The target is a peptidase A2 domain-containing protein from Candidatus Daviesbacteria, possibly just one domain of it: MNFPYTNLPGVPKDTKRPLVPVKFIHKNKNTLPILCLIDSGADYSYLAFDIAVFLGISLKNIKPQKSFGINGSSFICFPSKIDIELGGCKLSIPVHFSNQLSTAFPCILGQEDFFSKARIIFERYKWNLDIKIK

The starting minibinder is: SLEEFAVRYLSEEGSDLSPEEIEAAAKAAAEAMRRASKRGKRGRKKGGSEDAREILRRVLRLLLFMLAAQRRLRQ

Predicted structure:
Amino acid sequence: MNFPYTNLPGVPKDTKRPLVPVKFIHKNKNTLPILCLIDSGADYSYLAFDIAVFLGISLKNIKPQKSFGINGSSFICFPSKIDIELGGCKLSIPVHFSNQLSTAFPCILGQEDFFSKARIIFERYKWNLDIKIK
Amino acid sequence: SLEEFAVRYLSEEGSDLSPEEIEAAAKAAAEAMRRASKRGKRGRKKGGSEDAREILRRVLRLLLFMLAAQRRLRQ
């Protein structure tokens, strides 16, 4: 499936990123599609707390984990597992809920396990992203 | 007001949004903030208007990413 690089919502036109519409699903609840960054530099998929609230996922029942930034500062995340729908394909992936990792991107798809379940080709020179779910 | 702050934020940050999309997103964000305020009534309010603005910015950014996804899927 081919997805164009897209301007960051709310940012001037010259800031294009590999953003893909993703529906997040938990039990009988789902979100409307949200643009997610496809980020090969992220160890995990990271989702804003607001998505957990919408899906009815209680973070109080999740053992928090500390993660560390480049400067040795820490942030708290809440590991979970959810279903997503991307390009008509349904996947179950681990996610980390946090509001501290990125304020620019409410949703990031990262190495574990999204990248292990897809062939991803970044064609930045023509502003295209090709994803095939395996 | 929360709506006025939201309209200013979206006008500055949402250059590809129509006036109608900005107004709808601002109204939805203000409603979400009001609902969150009702649920959090048990705790002390900390930080005042600056904490509320930071929460509102986060909600507005999520809404922008949802609106942009909808526009792409309609095309």
């Amino acid at each position: 499936m081919n997805f164009p690089y897209t301007n960051l919502p709310g940012v001037p036109k010259d800031t294009k990123r590999p953003l893909v519409p993703v529906k997040f699903i938990h039990k009988n609840k789902n979100t409307l599609p949200i643009l997610c960054l496809i980020d090969s530099g992220a160890d995990y998929s990271y989702l804003a707390f607001d998505i957990a609230v919408f899906l009815g996922i209680s973070l109080k029942n999740i053992k928090p984990q500390k993660s560390f930034g480049i400067n040795g500062s820490s942030f708290i995340c809440f590991p979970s597992k959810i279903d997503i729908e991307l390009g008509g394909c349904k996947l179950s992936i681990p996610v980390h809920f946090s509001n501290q990792l990125s304020t620019a991107f409410p949703c990031i798809l990262g190495q574990e396990d999204f990248f292990s379940k897809a062939r991803i080709i970044f064609e930045r020179y023509k502003w295209n992203l090709d994803i095939k779910i395996k | 007001s929360l709506e006025e702050f939201a309209v200013r934020y979206l006008s500055e940050e949402g250059s590809d949004l129509s006036p109608e999309e900005i107004e709808a997103a601002a109204k939805a964000a203000a409603e979400a903030m009001r609902r969150a305020s009702k649920r959090g009534k048990r705790g002390r309010k900390k930080g005042g208007s600056e904490d509320a603005r930071e929460i509102l910015r986060r909600v507005l950014r999520l809404l922008l990413f949802m609106l942009a996804a909808q526009r792409r899927l309609r095309q």

The binder's third helix lies across a largely nonpolar site formed by the target's P9 loop, P21, P33, I34 and L35, and reaches the target helix bearing D50 and I51. None of these binders has been made or assayed, so all structures and outcomes are computed predictions. Mutations always refer to the binder.

## Mutant 1

Q: What do R39Q in helix 2 and F65R and A69V in helix 3 do to the starting design?

A: Predicted binding is improved, making this the current lead. R65 gives up phenylalanine's broad nonpolar contact but hydrogen-bonds to the backbone of target P9 and T103. V69 adds target P9 and loses I34, while Q39 grazes the target's G56 loop. The whole binder also shifts, so no single mutation can be credited.

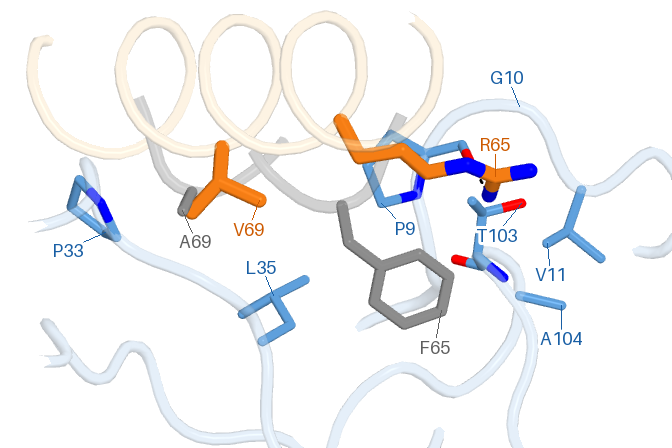
F65R and A69V near target P9, L35 and T103, with old side chains gray, new ones orange and target residues blue. Here and below, any dashes link polar atoms that lie close in one sampled model; a bond that most other predictions lack is treated as absent in the text.

## Mutant 2

Q: How does the lead respond to F5W, L63V, R65M and A68L?

A: Predicted binding is unchanged, and the lead stays. V63 still meets target F54, M65 and L68 rest against target P9, and W5 in helix 1 makes no lasting contact. R65's hydrogen bonds disappear, suggesting they are dispensable.

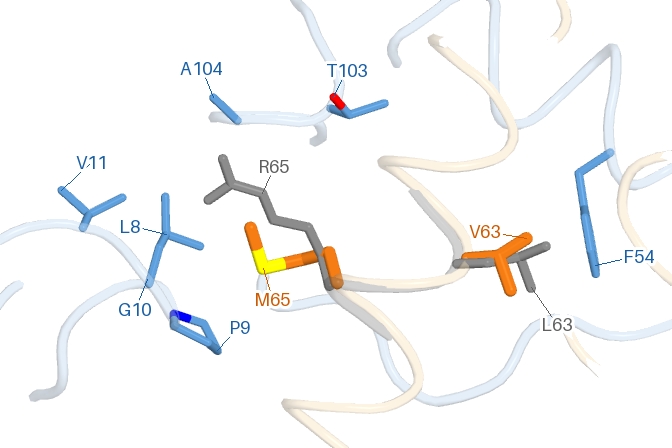
R65M and L63V with target P9, F54 and T103.

## Mutant 3

Q: What follows from A32L and M66L?

A: The predicted loss is large, with no reliable binding arrangement. In the lead, A32 and M66 both touch target F54, and M66 also reaches target T31, L32 and I34. Leucine may crowd position 32 or fit less well than flexible methionine at 66.

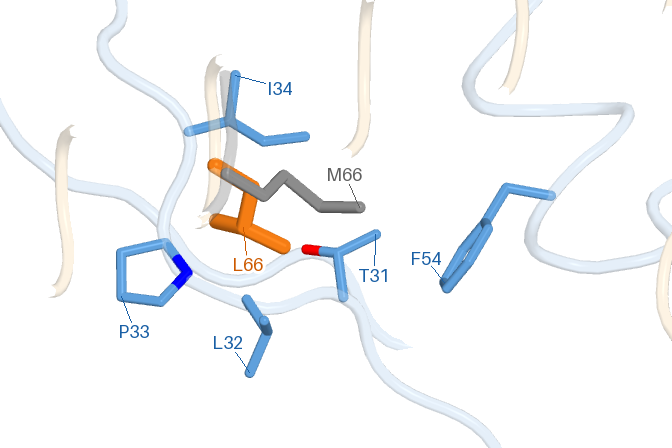
M66L laid onto the lead's pose, near target L32, I34 and F54.

## Mutant 4

Q: How do R61T, L62Y and V69M fare in helix 3?

A: They rank far worse, and the binder cannot be placed with confidence. The lead's R61 touches target T103, L62 sits against target D50 and I51, and V69 against target P9, P33 and L35. Tyrosine and methionine may be too large for those spots.

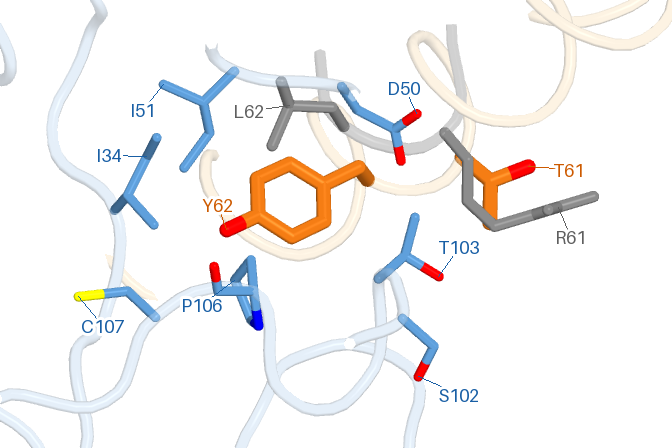
L62Y and R61T laid onto the lead's pose, near target D50, I51 and T103.

## Mutant 5

Q: What happens with R61E and R65M?

A: Predicted binding holds level, so the lead stays. E61 hydrogen-bonds to target T103, while M65 trades arginine's hydrogen bonds for contact with target P9 and A104. Neither position appears to need a positive charge.

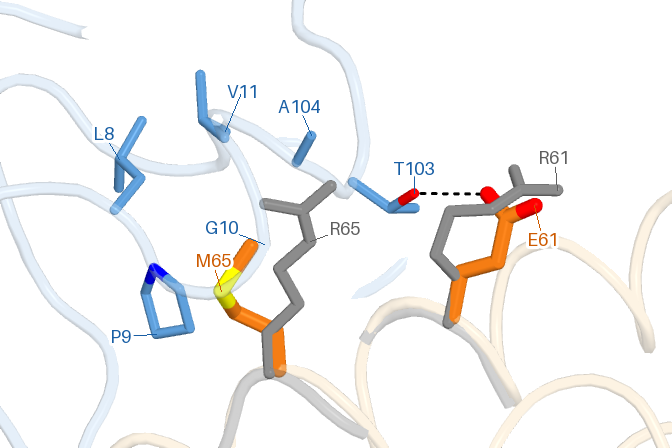
R65M and R61E with target P9, T103 and A104.

## Mutant 6

Q: What is the effect of R35M, Q39N, L62R and L73Y?

A: Predicted binding is sharply reduced, leaving no trustworthy model of the complex. R35 and Q39 only brush the target in the lead, whereas L62 meets target I51 and L73 meets target P21 and P33. A charge or a large ring at these nonpolar contacts is a plausible cause.

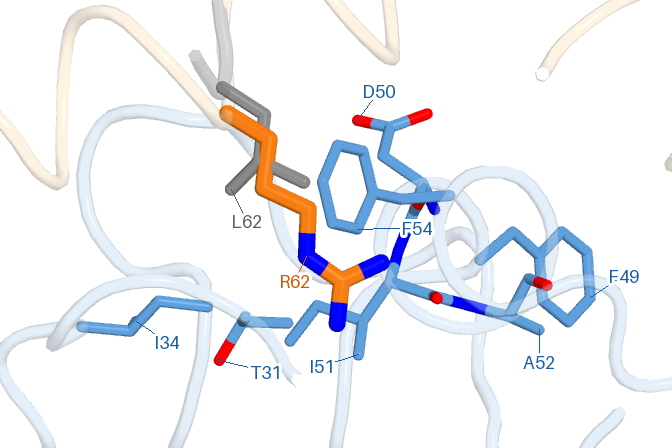
L62R laid onto the lead's pose, near target I34, D50 and I51.

## Mutant 7

Q: Where do L63Q and R72Y leave the design?

A: It ranks alongside the lead, which stays. Q63 remains against target F54. Y72, near the end of helix 3, preserves arginine's hydrogen bond to target T6 but loses the N7 and P9 contacts, apparently at little cost.

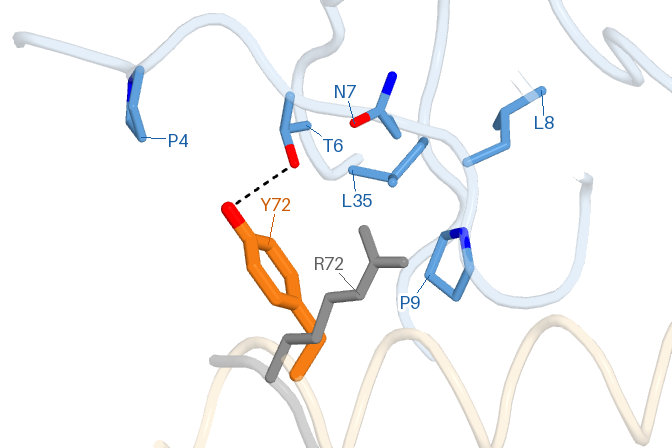
R72Y with target T6, N7 and P9.

## Mutant 8

Q: How do E31D, A32Y, R61K and R72M compare with the lead?

A: They rank worse. Y32 adds a hydrogen bond to the target's V53 backbone, K61 still touches target T103, and D31 makes no lasting contact. M72 cannot form arginine's hydrogen bonds to target T6 and N7, which may outweigh the new contact.

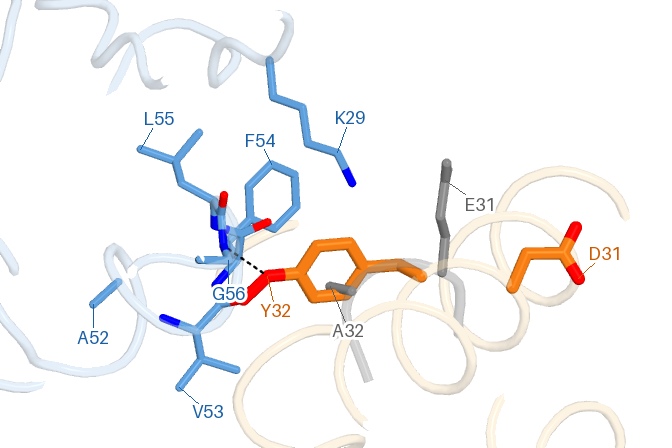
A32Y and E31D near target K29, V53 and F54.

## Mutant 9

Q: What comes of A32V, L63A, R65G and R72L?

A: The result is a large predicted loss. V32 adds target V53, but A63 no longer reaches target F54, G65 only skims target P9, and L72 loses the hydrogen bonds to target T6 and N7. Several contacts thin out together, and glycine may also destabilize helix 3.

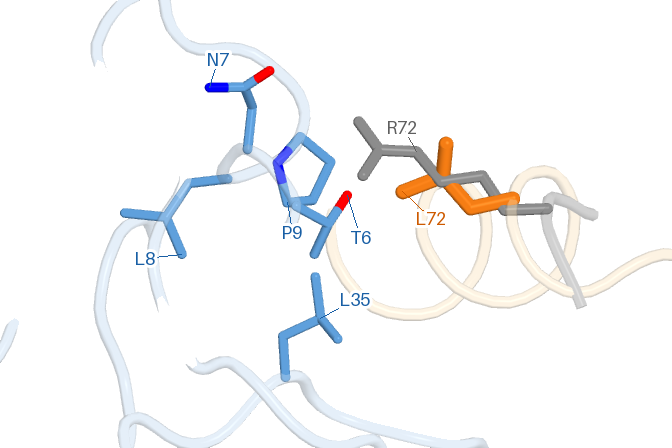
R72L with target T6, N7 and P9.

## Mutant 10

Q: What do A36E, R58L and L62K do?

A: Predicted binding is greatly reduced, with no dependable placement. The lead's A36 grazes target V53. Leucine cannot reproduce R58's salt bridge to target D50, and lysine brings a charge where L62 meets target I51. Either could explain the loss.

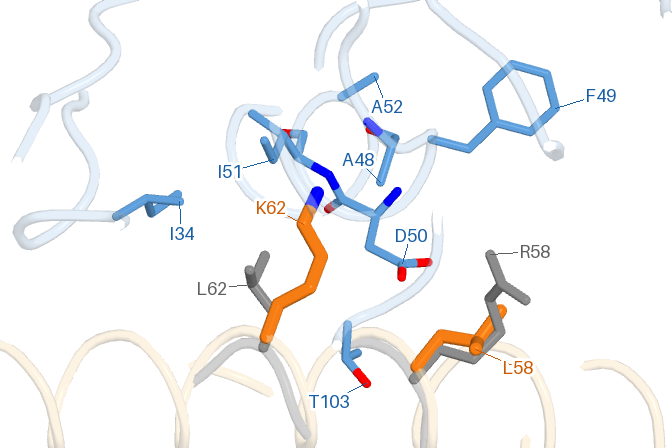
L62K and R58L laid onto the lead's pose, near target D50 and I51.

## Mutant 11

Q: How does the design fare with E31H, R61F and A68K?

A: It ranks far worse. H31 makes no lasting contact, F61 still touches target T103, and K68 still touches target P9. R65 loses its hydrogen bond to target P9, but earlier mutants tolerated that, so the contacts leave this drop unexplained.

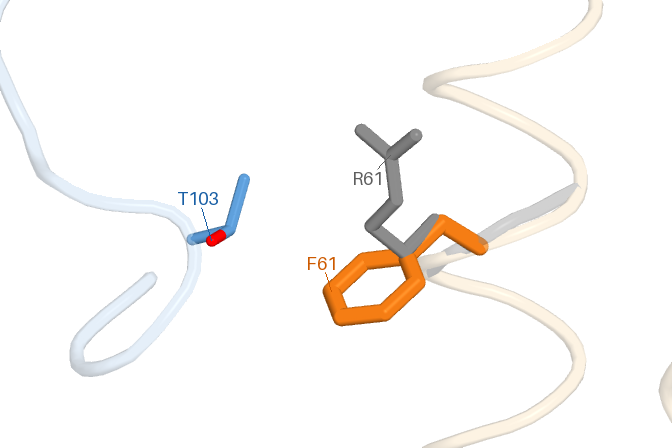
R61F beside target T103.

## Mutant 12

Q: What is the outcome of A68E and L73V?

A: There is no clear predicted gain or loss, and the lead stays. E68 lies against target P9, as alanine did. The shorter V73 keeps target P21 but loses P33, which the binder's Q70 now touches, perhaps compensating.

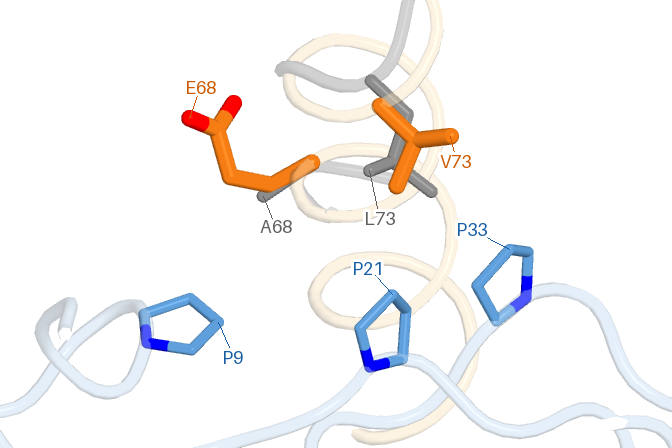
L73V and A68E with target P9, P21 and P33.

## Mutant 13

Q: What happens with R58K and R72H?

A: Predicted binding falls steeply. H72 retains arginine's contacts with target T6, N7 and P9, but K58 touches target D50 without forming the salt bridge. The binder's L63 and L67 also lose target F54 and L32, respectively. This suggests that positive charge alone is insufficient at 58, although the mutation is not isolated.

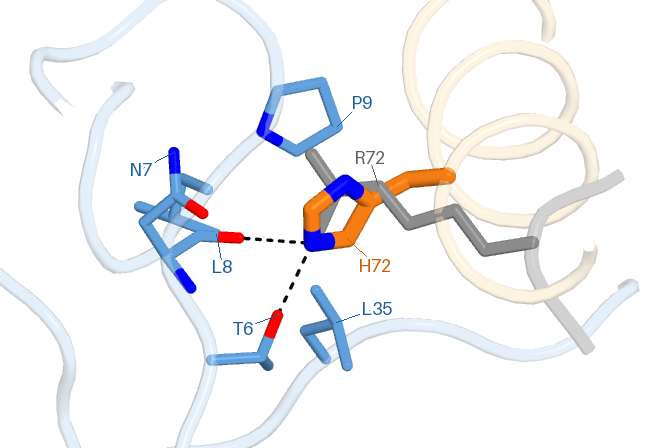
R72H with target T6, N7 and P9.

## Mutant 14

Q: How do A36D, L62I and R65H rank?

A: They rank level with the lead, which stays. I62 keeps target D50 and I51 and adds I34 and F54, consistent with a spot suited to aliphatic side chains. H65 hydrogen-bonds to the target's L35 backbone in place of P9 and T103. D36 loses touch with target V53, as does the binder's V59, possibly offsetting the additions.

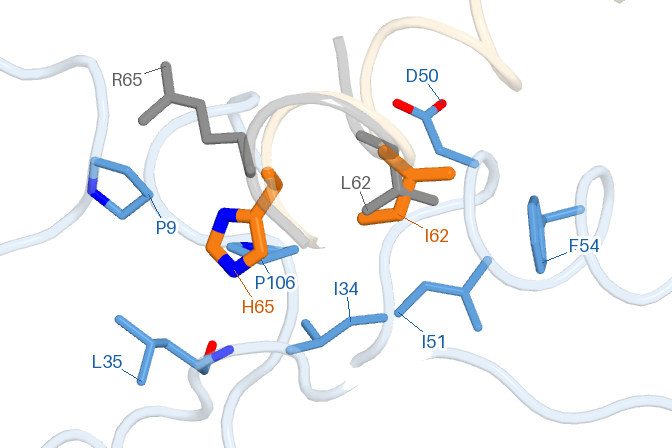
R65H and L62I with target P9, L35, I51 and F54.

## Mutant 15

Q: What do A36Y and G43E in helix 2 do?

A: They give a large predicted gain and become the current lead. Where alanine only grazed target V53, Y36 lies against both V53 and F49. E43 hydrogen-bonds to the backbone of target L59 and K60, where glycine made no lasting contact, and the binder's K46 now bonds there too. Together, the mutations seem to turn helix 2 into a second binding surface.

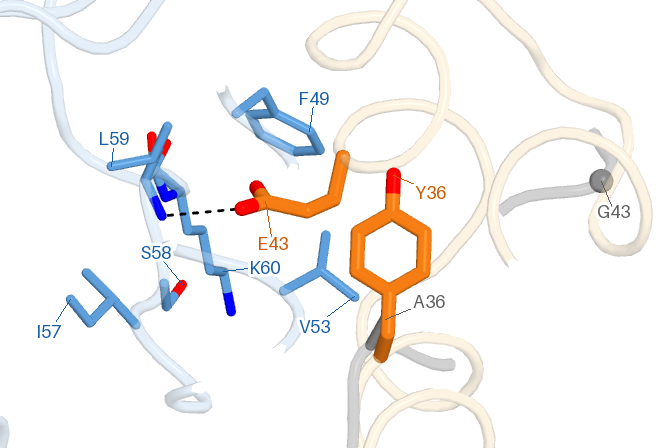
G43E and A36Y with target F49, V53, L59 and K60, the old binder laid onto the new pose.

## Mutant 16

Q: How does this lead respond to R35K, K45R, K46G and I55L?

A: Predicted binding is reduced. K35 loses arginine's hydrogen bond to the target's F54 backbone, G46 gives up target L59, K60 and F78, and R45 no longer brushes target N99. L55 keeps target V53, so a weaker helix 2 surface is the likelier cause.

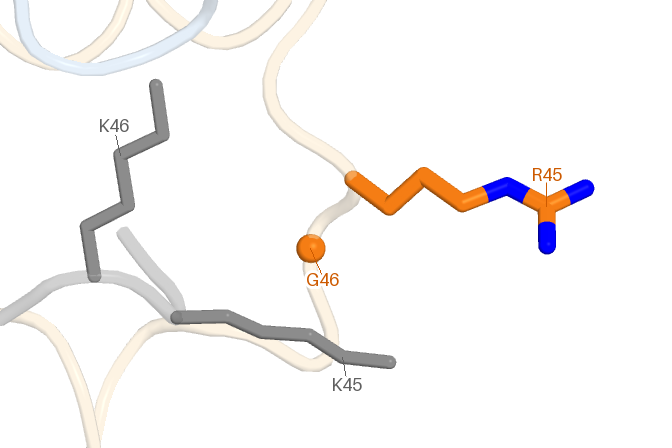
K46G and K45R, the old binder laid onto the new pose, with no target residue close enough to draw.

## Mutant 17

Q: What results from E43Q, I55V, Q70R and R74N?

A: The mutant ranks better and becomes the current lead. Q43 loses glutamate's hydrogen bonds, while the binder's Q39 gains one to the target's G56 backbone. V55 and R70 keep their predecessors' contacts with target V53 and L32, respectively, and N74 has no lasting partner. These contacts do not clearly explain the predicted gain.

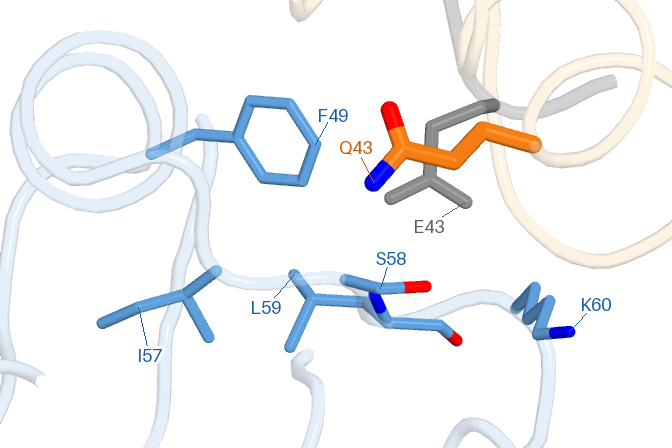
E43Q near target F49, L59 and K60.

## Mutant 18

Q: What do A28Y and R65F do?

A: They bring a predicted loss. Y28 loses alanine's light contact with target F54. F65 rests against target P9, T103 and A104 without arginine's backbone hydrogen bond, and Q39's bond to target G56 also disappears. Since M65 was tolerated earlier, the missing bond at 65 is probably not the whole explanation.

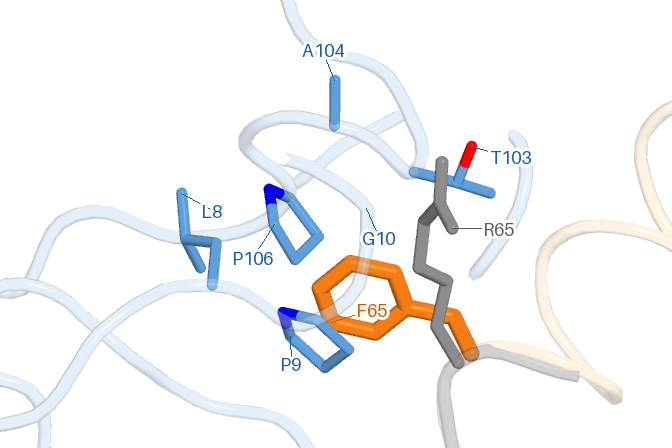
R65F with target P9, T103 and A104.

## The best design

Mutant 17 ranks best, far above the start, and its interface is predicted with confidence. It carries A36Y, R39Q, G43Q, I55V, F65R, A69V, Q70R and R74N: SLEEFAVRYLSEEGSDLSPEEIEAAAKAAAEAMRRYSKQGKRQRKKGGSEDAREVLRRVLRLLLRMLAVRRRLNQ

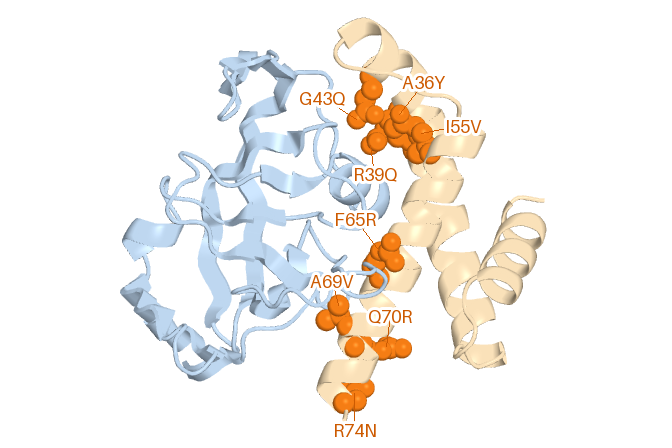
The final complex, with the target pale blue, the binder pale orange and side chains that differ from the start as orange spheres.

## What the target wants

The predictions favor a nonpolar face on helix 3: leucine or isoleucine at 62 against target I51, methionine at 66 against target I34 and F54, and valine at 69 against target P9, P33 and L35. Flanking it, they favor R58 paired with target D50, and arginine or tyrosine at 72 to hydrogen-bond with target T6. Positions 63, 65 and 68 accept several kinds of side chain.

On helix 2, they favor a small residue at 32 beside target F54, tyrosine at 36 over target F49 and V53, and long polar side chains at 35, 39, 43 and 46 along the target's stretch from F54 to K60.

They argue against charged or aromatic residues at 62, replacing R58, enlarging A32, nonpolar residues at 72, and glycine at 46 or 65. Every mutant combined several mutations, so each of these preferences is an inference.